# Fitting a minibinder to the strand edge of a DUF4364 protein

A tyrosine sits at the end of a β-strand in our target, a DUF4364 family protein from Oscillospiraceae. That strand and a nearby leucine-rich helix form the site for a 94-residue minibinder. Every structure and binding outcome described here is computed, not measured.

The target sequence: MSDISENFIAGIAPGGLKEVYEVKILICFLLHSVETPLSSHNISEIFSEDDAVDYFTFATALNELKSSGHLNVRQVGGEERYTLTDLGVETAVNLKQALPSSLREKVVKRGMKLLSKIRRDNEVSTKIVPHQNGYHVICSIHEGELEYLNLSLYAPDGGTAEIIARNFYQNATGIYQGLLDKLVE

The starting binder: MRLRLISPRPSASDSKESANAVSLLLDGAERFAESVPDDQPSTANIDIRDPFDGTLYKINLEYDPGSKTFTATLTRESDGDDGDVSVTLTLEAL

Computed backbone of the complex, before any changes:
Amino acid sequence: MSDISENFIAGIAPGGLKEVYEVKILICFLLHSVETPLSSHNISEIFSEDDAVDYFTFATALNELKSSGHLNVRQVGGEERYTLTDLGVETAVNLKQALPSSLREKVVKRGMKLLSKIRRDNEVSTKIVPHQNGYHVICSIHEGELEYLNLSLYAPDGGTAEIIARNFYQNATGIYQGLLDKLVE
Amino acid sequence: MRLRLISPRPSASDSKESANAVSLLLDGAERFAESVPDDQPSTANIDIRDPFDGTLYKINLEYDPGSKTFTATLTRESDGDDGDVSVTLTLEAL
Repeated sequence: MSDISENFIAGIAPGGLKEVYEVKILICFLLHSVETPLSSHNISEIFSEDDAVDYFTFATALNELKSSGHLNVRQVGGEERYTLTDLGVETAVNLKQALPSSLREKVVKRGMKLLSKIRRDNEVSTKIVPHQNGYHVICSIHEGELEYLNLSLYAPDGGTAEIIARNFYQNATGIYQGLLDKLVE
Repeated sequence: MRLRLISPRPSASDSKESANAVSLLLDGAERFAESVPDDQPSTANIDIRDPFDGTLYKINLEYDPGSKTFTATLTRESDGDDGDVSVTLTLEAL
């Protein structure tokens, strides 16, 4: 077990494929720090703000982490999302010093900012309002004056209205993330 | 109700929005049409804020029973300014 881990860690070397190996550590570090499944799109956007990581280097690093067993992969909404295996956690914890501290701080800040806009205990509200022969279901996510999501949907009957409101309340952040991902490209 | 797009489909060169955003509007209009009565005006609204740059995306779906059409619009607003309509789709109820 330790020999396998040490052999992988030894394969991460500066100078040769340094961009790939450093990006592999960075991906593991990000996923360890945010403790939330992220898609390749999420990770790539967090890395791309300063042009710090070339996209081809990122794609290569991600694929290598998948084949070497550093990542768990699961489908969420038709898209792959990644978490760390035990090996991925070892990589993040034991090799983070190979990354410049300024880069580590920046990536964590961006990751946490994205997650805190979505995951914090925002005020989630639902309201069902009679409208003609049916209802409007009004659902929102906000923090103070800032609204992240506000939707108004028609439901033909009270039972359907209640289902919509309950489903929104139970998965407000996931609904928000899914909609935003389709619009931001 | 079944829908047929009767407005020009946005092209990549003319649209500020991705193909995914256009697909979202089309899917939204189809789902909206399944739930609304065919003899009454109806609306749905979705406002989504990007947490990274503050851009506000506003989606409006409207049904006019007089003309039997759905109108789907996407508007993008930055910094609190009234936004330009980025995409408009008009769909006929069949």

In the starting model, the binder's second strand pairs with the target strand while its first helix leans on the target helix. Each round edits the parent sequence, meaning the best design so far.

## Along the paired strands

What does S35L + N45D do? The pair is predicted to improve binding and joins the parent sequence. In the binder's helix, Ser35 only grazes the target, whereas Leu35 rests against target Pro156. Binder position 45 keeps its backbone hydrogen bond with target Ser152. The added nonpolar contact may explain the gain, though neither edit is tested alone.

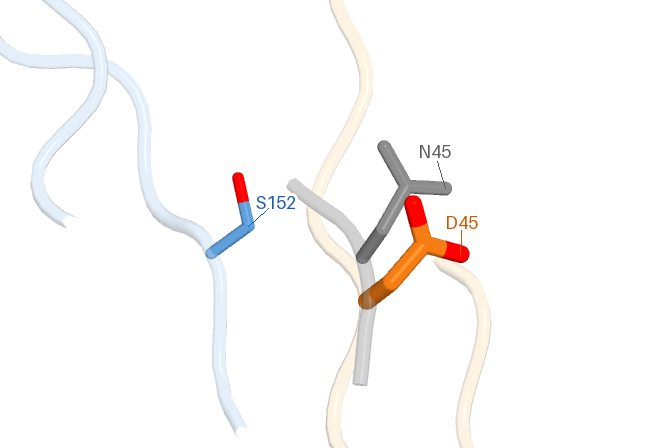
N45D beside target Ser152, with the old side chain gray, the new one orange and target residues blue. Here and below, any dashes link polar atoms that lie close in one sampled model; the text follows the consensus of the predictions, so the two can differ.

How does A21Q + R49Q fare? It is predicted to be strongly deleterious, leaving no reliable placement for the binder. In the parent, helix residue Ala21 brushes target Lys182 and Leu183, while Arg49 lies against target Tyr148 and makes backbone hydrogen bonds to Tyr148 and Tyr176. Crowding at 21 or lost packing at 49 could be responsible.

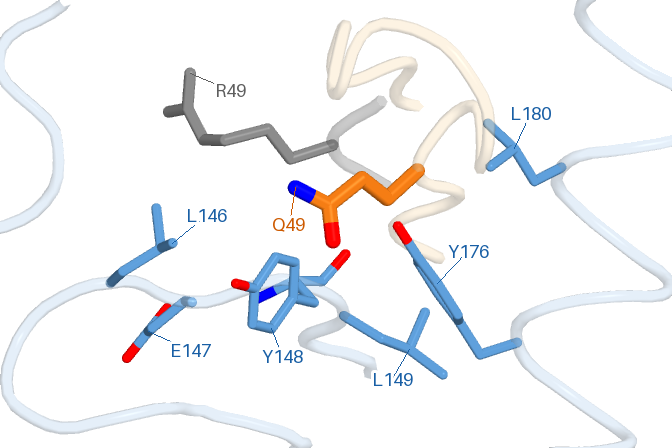
R49Q overlaid on the parent's pose, near target Tyr148, Tyr176 and Leu180.

And R9E + D47S? The prediction is impaired binding. Binder loop position 9 has no lasting target contact either way, and Ser47 preserves the backbone pairing with target Asn150. Binder Ile48 trades target Leu180 and Leu183 for Leu149, but the edited residues' own contacts do not explain the decline.

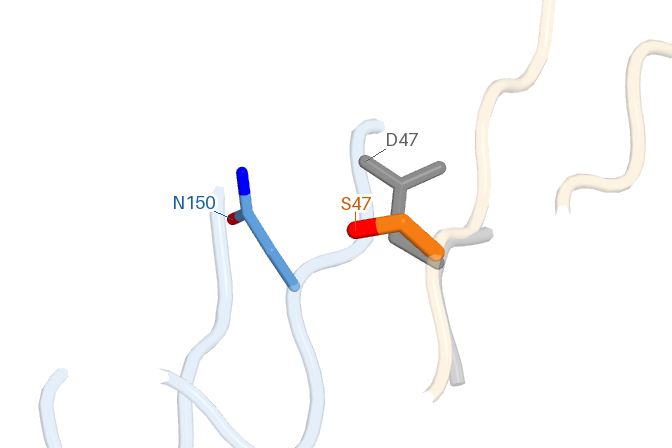
D47S opposite target Asn150, with the old binder overlaid on the new pose.

What comes of S42A + D50N? These edits are predicted to be beneficial and are carried forward. Unlike serine, binder Ala42 settles against target Tyr154, while position 50 stays on target Leu180. Binder Phe32 also gains contact with target Leu153 and Tyr154. Closer packing around the tyrosine is a plausible cause.

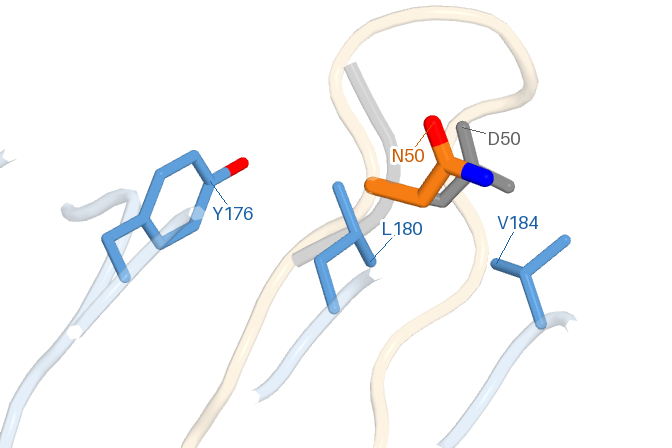
D50N near target Tyr176, Leu180 and Val184, with the old binder overlaid on the new pose.

## The nonpolar face and its flanking loops

What happens with F32Y + I48T? Predicted binding is severely impaired, and the complex becomes uncertain. The parent's Phe32 touches target Leu153 and Tyr154, and its Ile48 nestles among target Tyr176, Leu180 and Leu183. Both edits put a hydroxyl into nonpolar packing, which is probably costly without a hydrogen-bond partner.

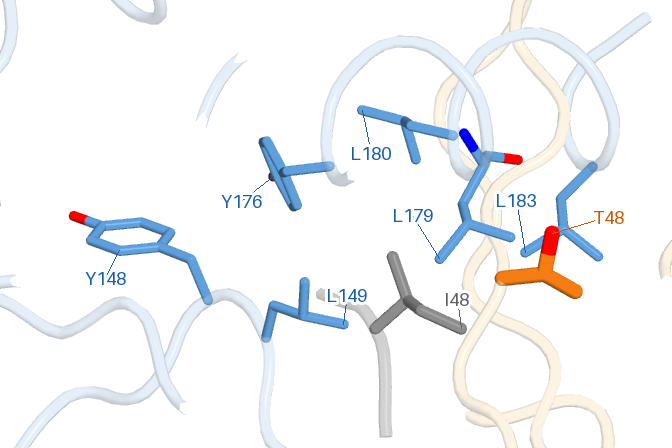
I48T overlaid on the parent's pose, among target Tyr176, Leu179, Leu180 and Leu183.

Does Q40Y + P51W change things? It is predicted to be neutral, so the parent stays. Binder Tyr40 hydrogen-bonds to target Asn133, as glutamine does. In another loop, Trp51 keeps proline's contact with target Tyr148, adds hydrogen bonds and reaches target Thr36, Pro37 and Arg81. Losses elsewhere, including binder Ile48 against target Leu183, may offset the wider footprint.

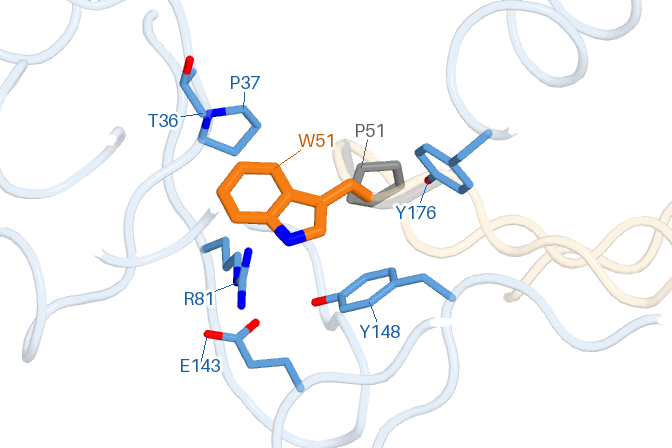
P51W with target Thr36, Pro37, Arg81 and Tyr148, the old binder overlaid on the new pose.

Where does L35R + D45N lead? The combination is predicted to be highly deleterious. Binder position 45 still pairs with target Ser152, but Arg35 loses leucine's light contacts with target Leu153, Thr160 and Ile164, and binder Phe32 comes away from the target. A charge may suit this largely nonpolar corner poorly, although the reversion at 45 could contribute.

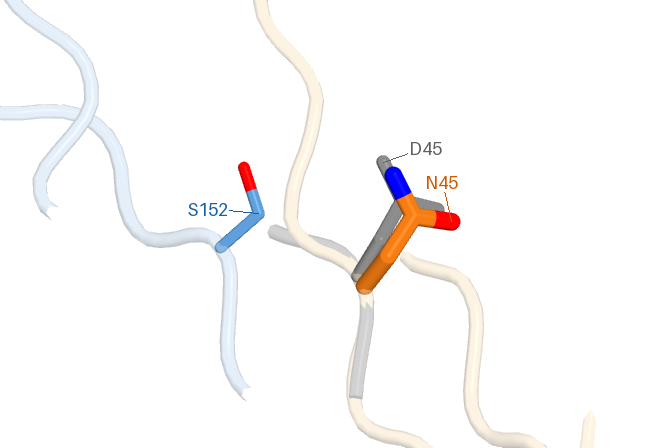
D45N across from target Ser152.

What about N20Q + F52S? Predicted binding is essentially unchanged, and neither edit is kept. In the binder's helix, Gln20 still touches target Glu185 but lacks asparagine's hydrogen bond to its backbone, suggesting that bond is dispensable. Loop position 52 has no steady partner in either form.

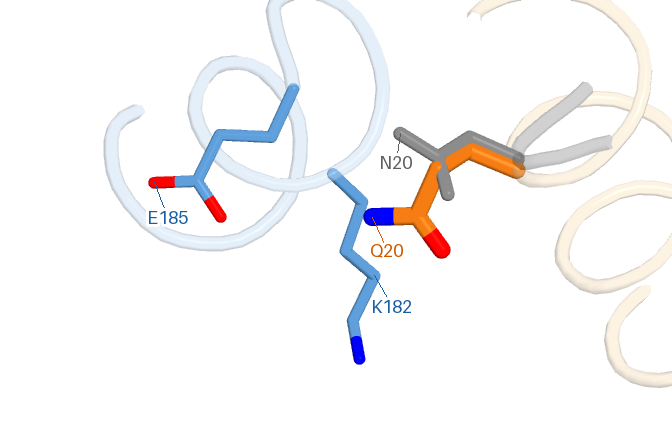
N20Q near target Lys182 and Glu185.

How does V36F + F52D compare? This round is predicted to be neutral, and the parent stands. Binder Phe36 adds target Pro156 to valine's contact with Tyr154, and Asp52 meets target Arg74. Binder Pro37, however, loses both Tyr154 and Pro156, so the loop seems merely to exchange contacts.

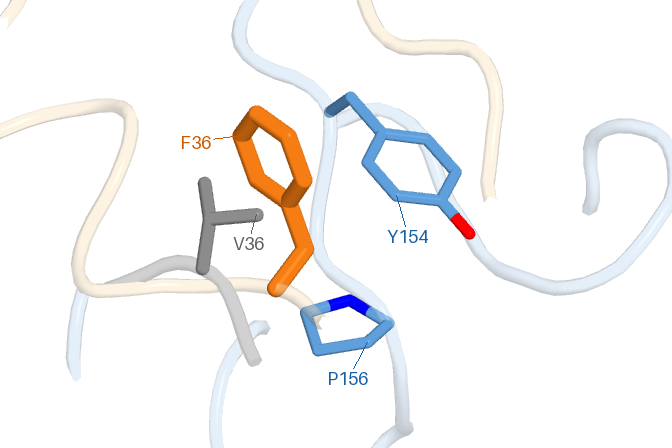
V36F beside target Tyr154 and Pro156.

## Around target Tyr148

What is the effect of R49N + F52L? It is predicted to impair binding sharply, with no dependable model of the complex. Binder Phe52 has no regular target contact and has been replaced in neutral rounds, so suspicion falls on losing Arg49, whose long side chain lies against target Tyr148.

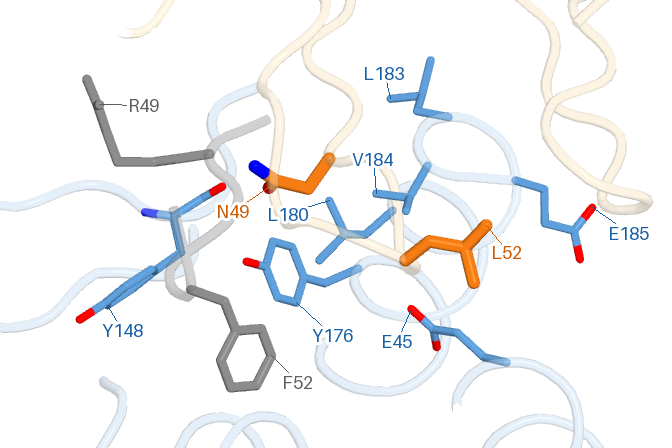
R49N + F52L overlaid on the parent's pose, with target residues including Tyr148, Tyr176 and Leu180.

And R49G + I59L? Again the edits are predicted to be very deleterious, and the binder cannot be placed with confidence. Ile59, in its third strand, makes no sustained target contact. Glycine at 49 removes the side chain that meets target Tyr148 and generally favors strands poorly. The pattern implicates Arg49, although it is never edited alone.

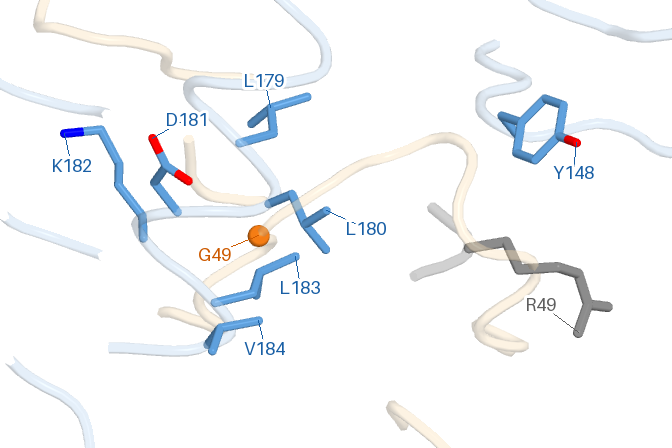
R49G overlaid on the parent's pose, with target Tyr148 and Leu179 through Val184.

What does P51A + F52R bring? Binding is predicted to improve, making this the new parent sequence. Binder Ala51 stays against target Tyr148 and gains a backbone hydrogen bond to Tyr176, plausibly because alanine has the amide hydrogen that proline lacks. Arg52 finds no consistent partner, while binder Lys16 gains a hydrogen bond to target Glu185. Either edit could contribute.

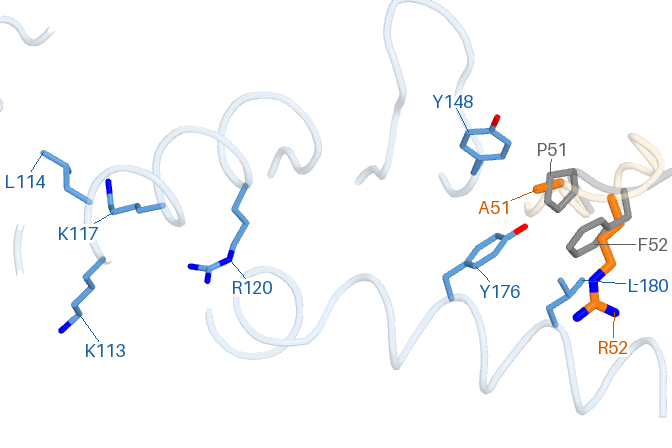
P51A + F52R with target residues including Lys117, Arg120, Tyr148 and Tyr176.

## The strand's end and the terminal helix

Does A44S + R76Y make a difference? The predicted effect is neutral, and the edits are set aside. Where binder Ala44 only skims the target, Ser44 contacts target Leu153 and hydrogen-bonds to the Tyr154 backbone. Binder Thr43 loses its own bond to Tyr154, perhaps cancelling the gain. Position 76, in the fourth strand, remains without steady contact.

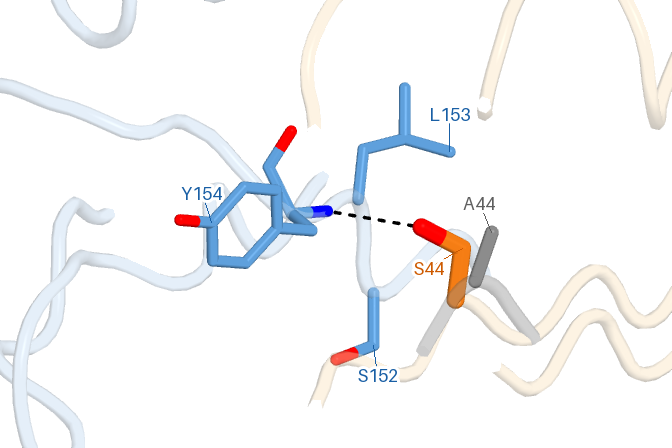
A44S alongside target Ser152, Leu153 and Tyr154.

How does Y57E + L74A turn out? It is predicted to be strongly deleterious. The parent's Tyr57 and Leu74 reach from the third and fourth strands to target Leu183. Glu57 still touches that leucine, but Ala74 does not, and binder Leu24 loses target Leu179. Adding charge while removing bulk probably spoils this hydrophobic cluster.

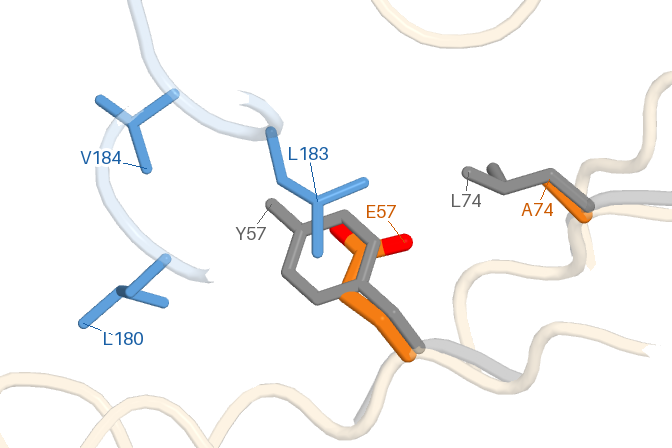
Y57E + L74A near target Leu180, Leu183 and Val184.

What follows from Q40V + N50D? Predicted binding hardly moves, so the parent is retained. Binder Val40 keeps contact with target Asn133 and adds Tyr154, while Asp50 meets target Leu180 as asparagine does. Position 50 appears to accept either residue, unless the edits offset each other.

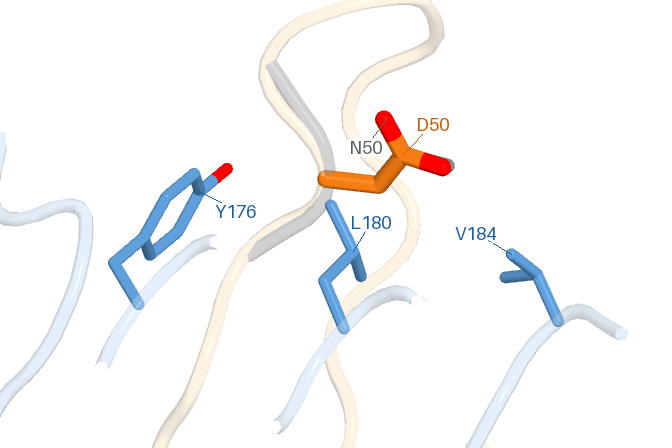
N50D near target Tyr176, Leu180 and Val184.

What does L24K + T43V do? The pair is predicted to impair binding. Binder Val43 preserves the backbone pairing with target Tyr154. Leu24 lies against target Leu179, Lys182 and Leu183, but Lys24 packs only with Leu183. Its new hydrogen bonds to the target backbone apparently fail to repay the lost packing.

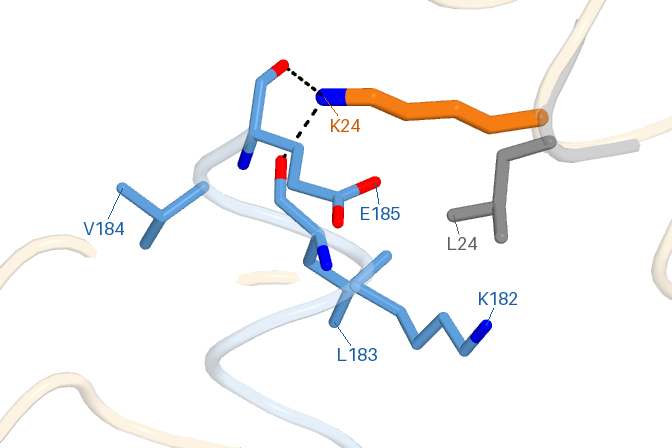
L24K beside target Lys182 through Glu185, with the old binder overlaid on the new pose.

## What this target wants

The best design carries S35L + S42A + N45D + D50N + P51A + F52R. It is predicted to bind far better than the start, with a confidently modelled interface.

Its sequence: MRLRLISPRPSASDSKESANAVSLLLDGAERFAELVPDDQPATADIDIRNARDGTLYKINLEYDPGSKTFTATLTRESDGDDGDVSVTLTLEAL

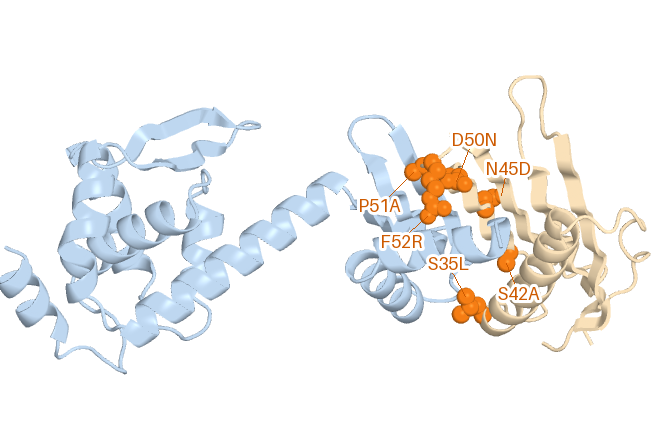
The final complex, with the target pale blue, the binder pale orange and side chains changed from the start as orange spheres.

The predictions favor a binder strand whose positions 43, 45, 47 and 49 pair through their backbones with target Tyr154, Ser152, Asn150 and Tyr148. At one end they favor Arg49 against Tyr148, with a free backbone amide at 51. At the other, they favor nonpolar binder residues (Phe32, Leu35, Val36, Pro37 and Ala42) around target Tyr154 and Pro156. The target helix's leucines are best covered by sizeable hydrophobic side chains, here binder Leu24, Ile48, Tyr57 and Leu74.

Binder positions 20, 40 and 52 appear more forgiving. The models argue against replacing Arg49, putting charged or polar groups into either hydrophobic patch, and assuming that extra contacts alone will raise predicted affinity.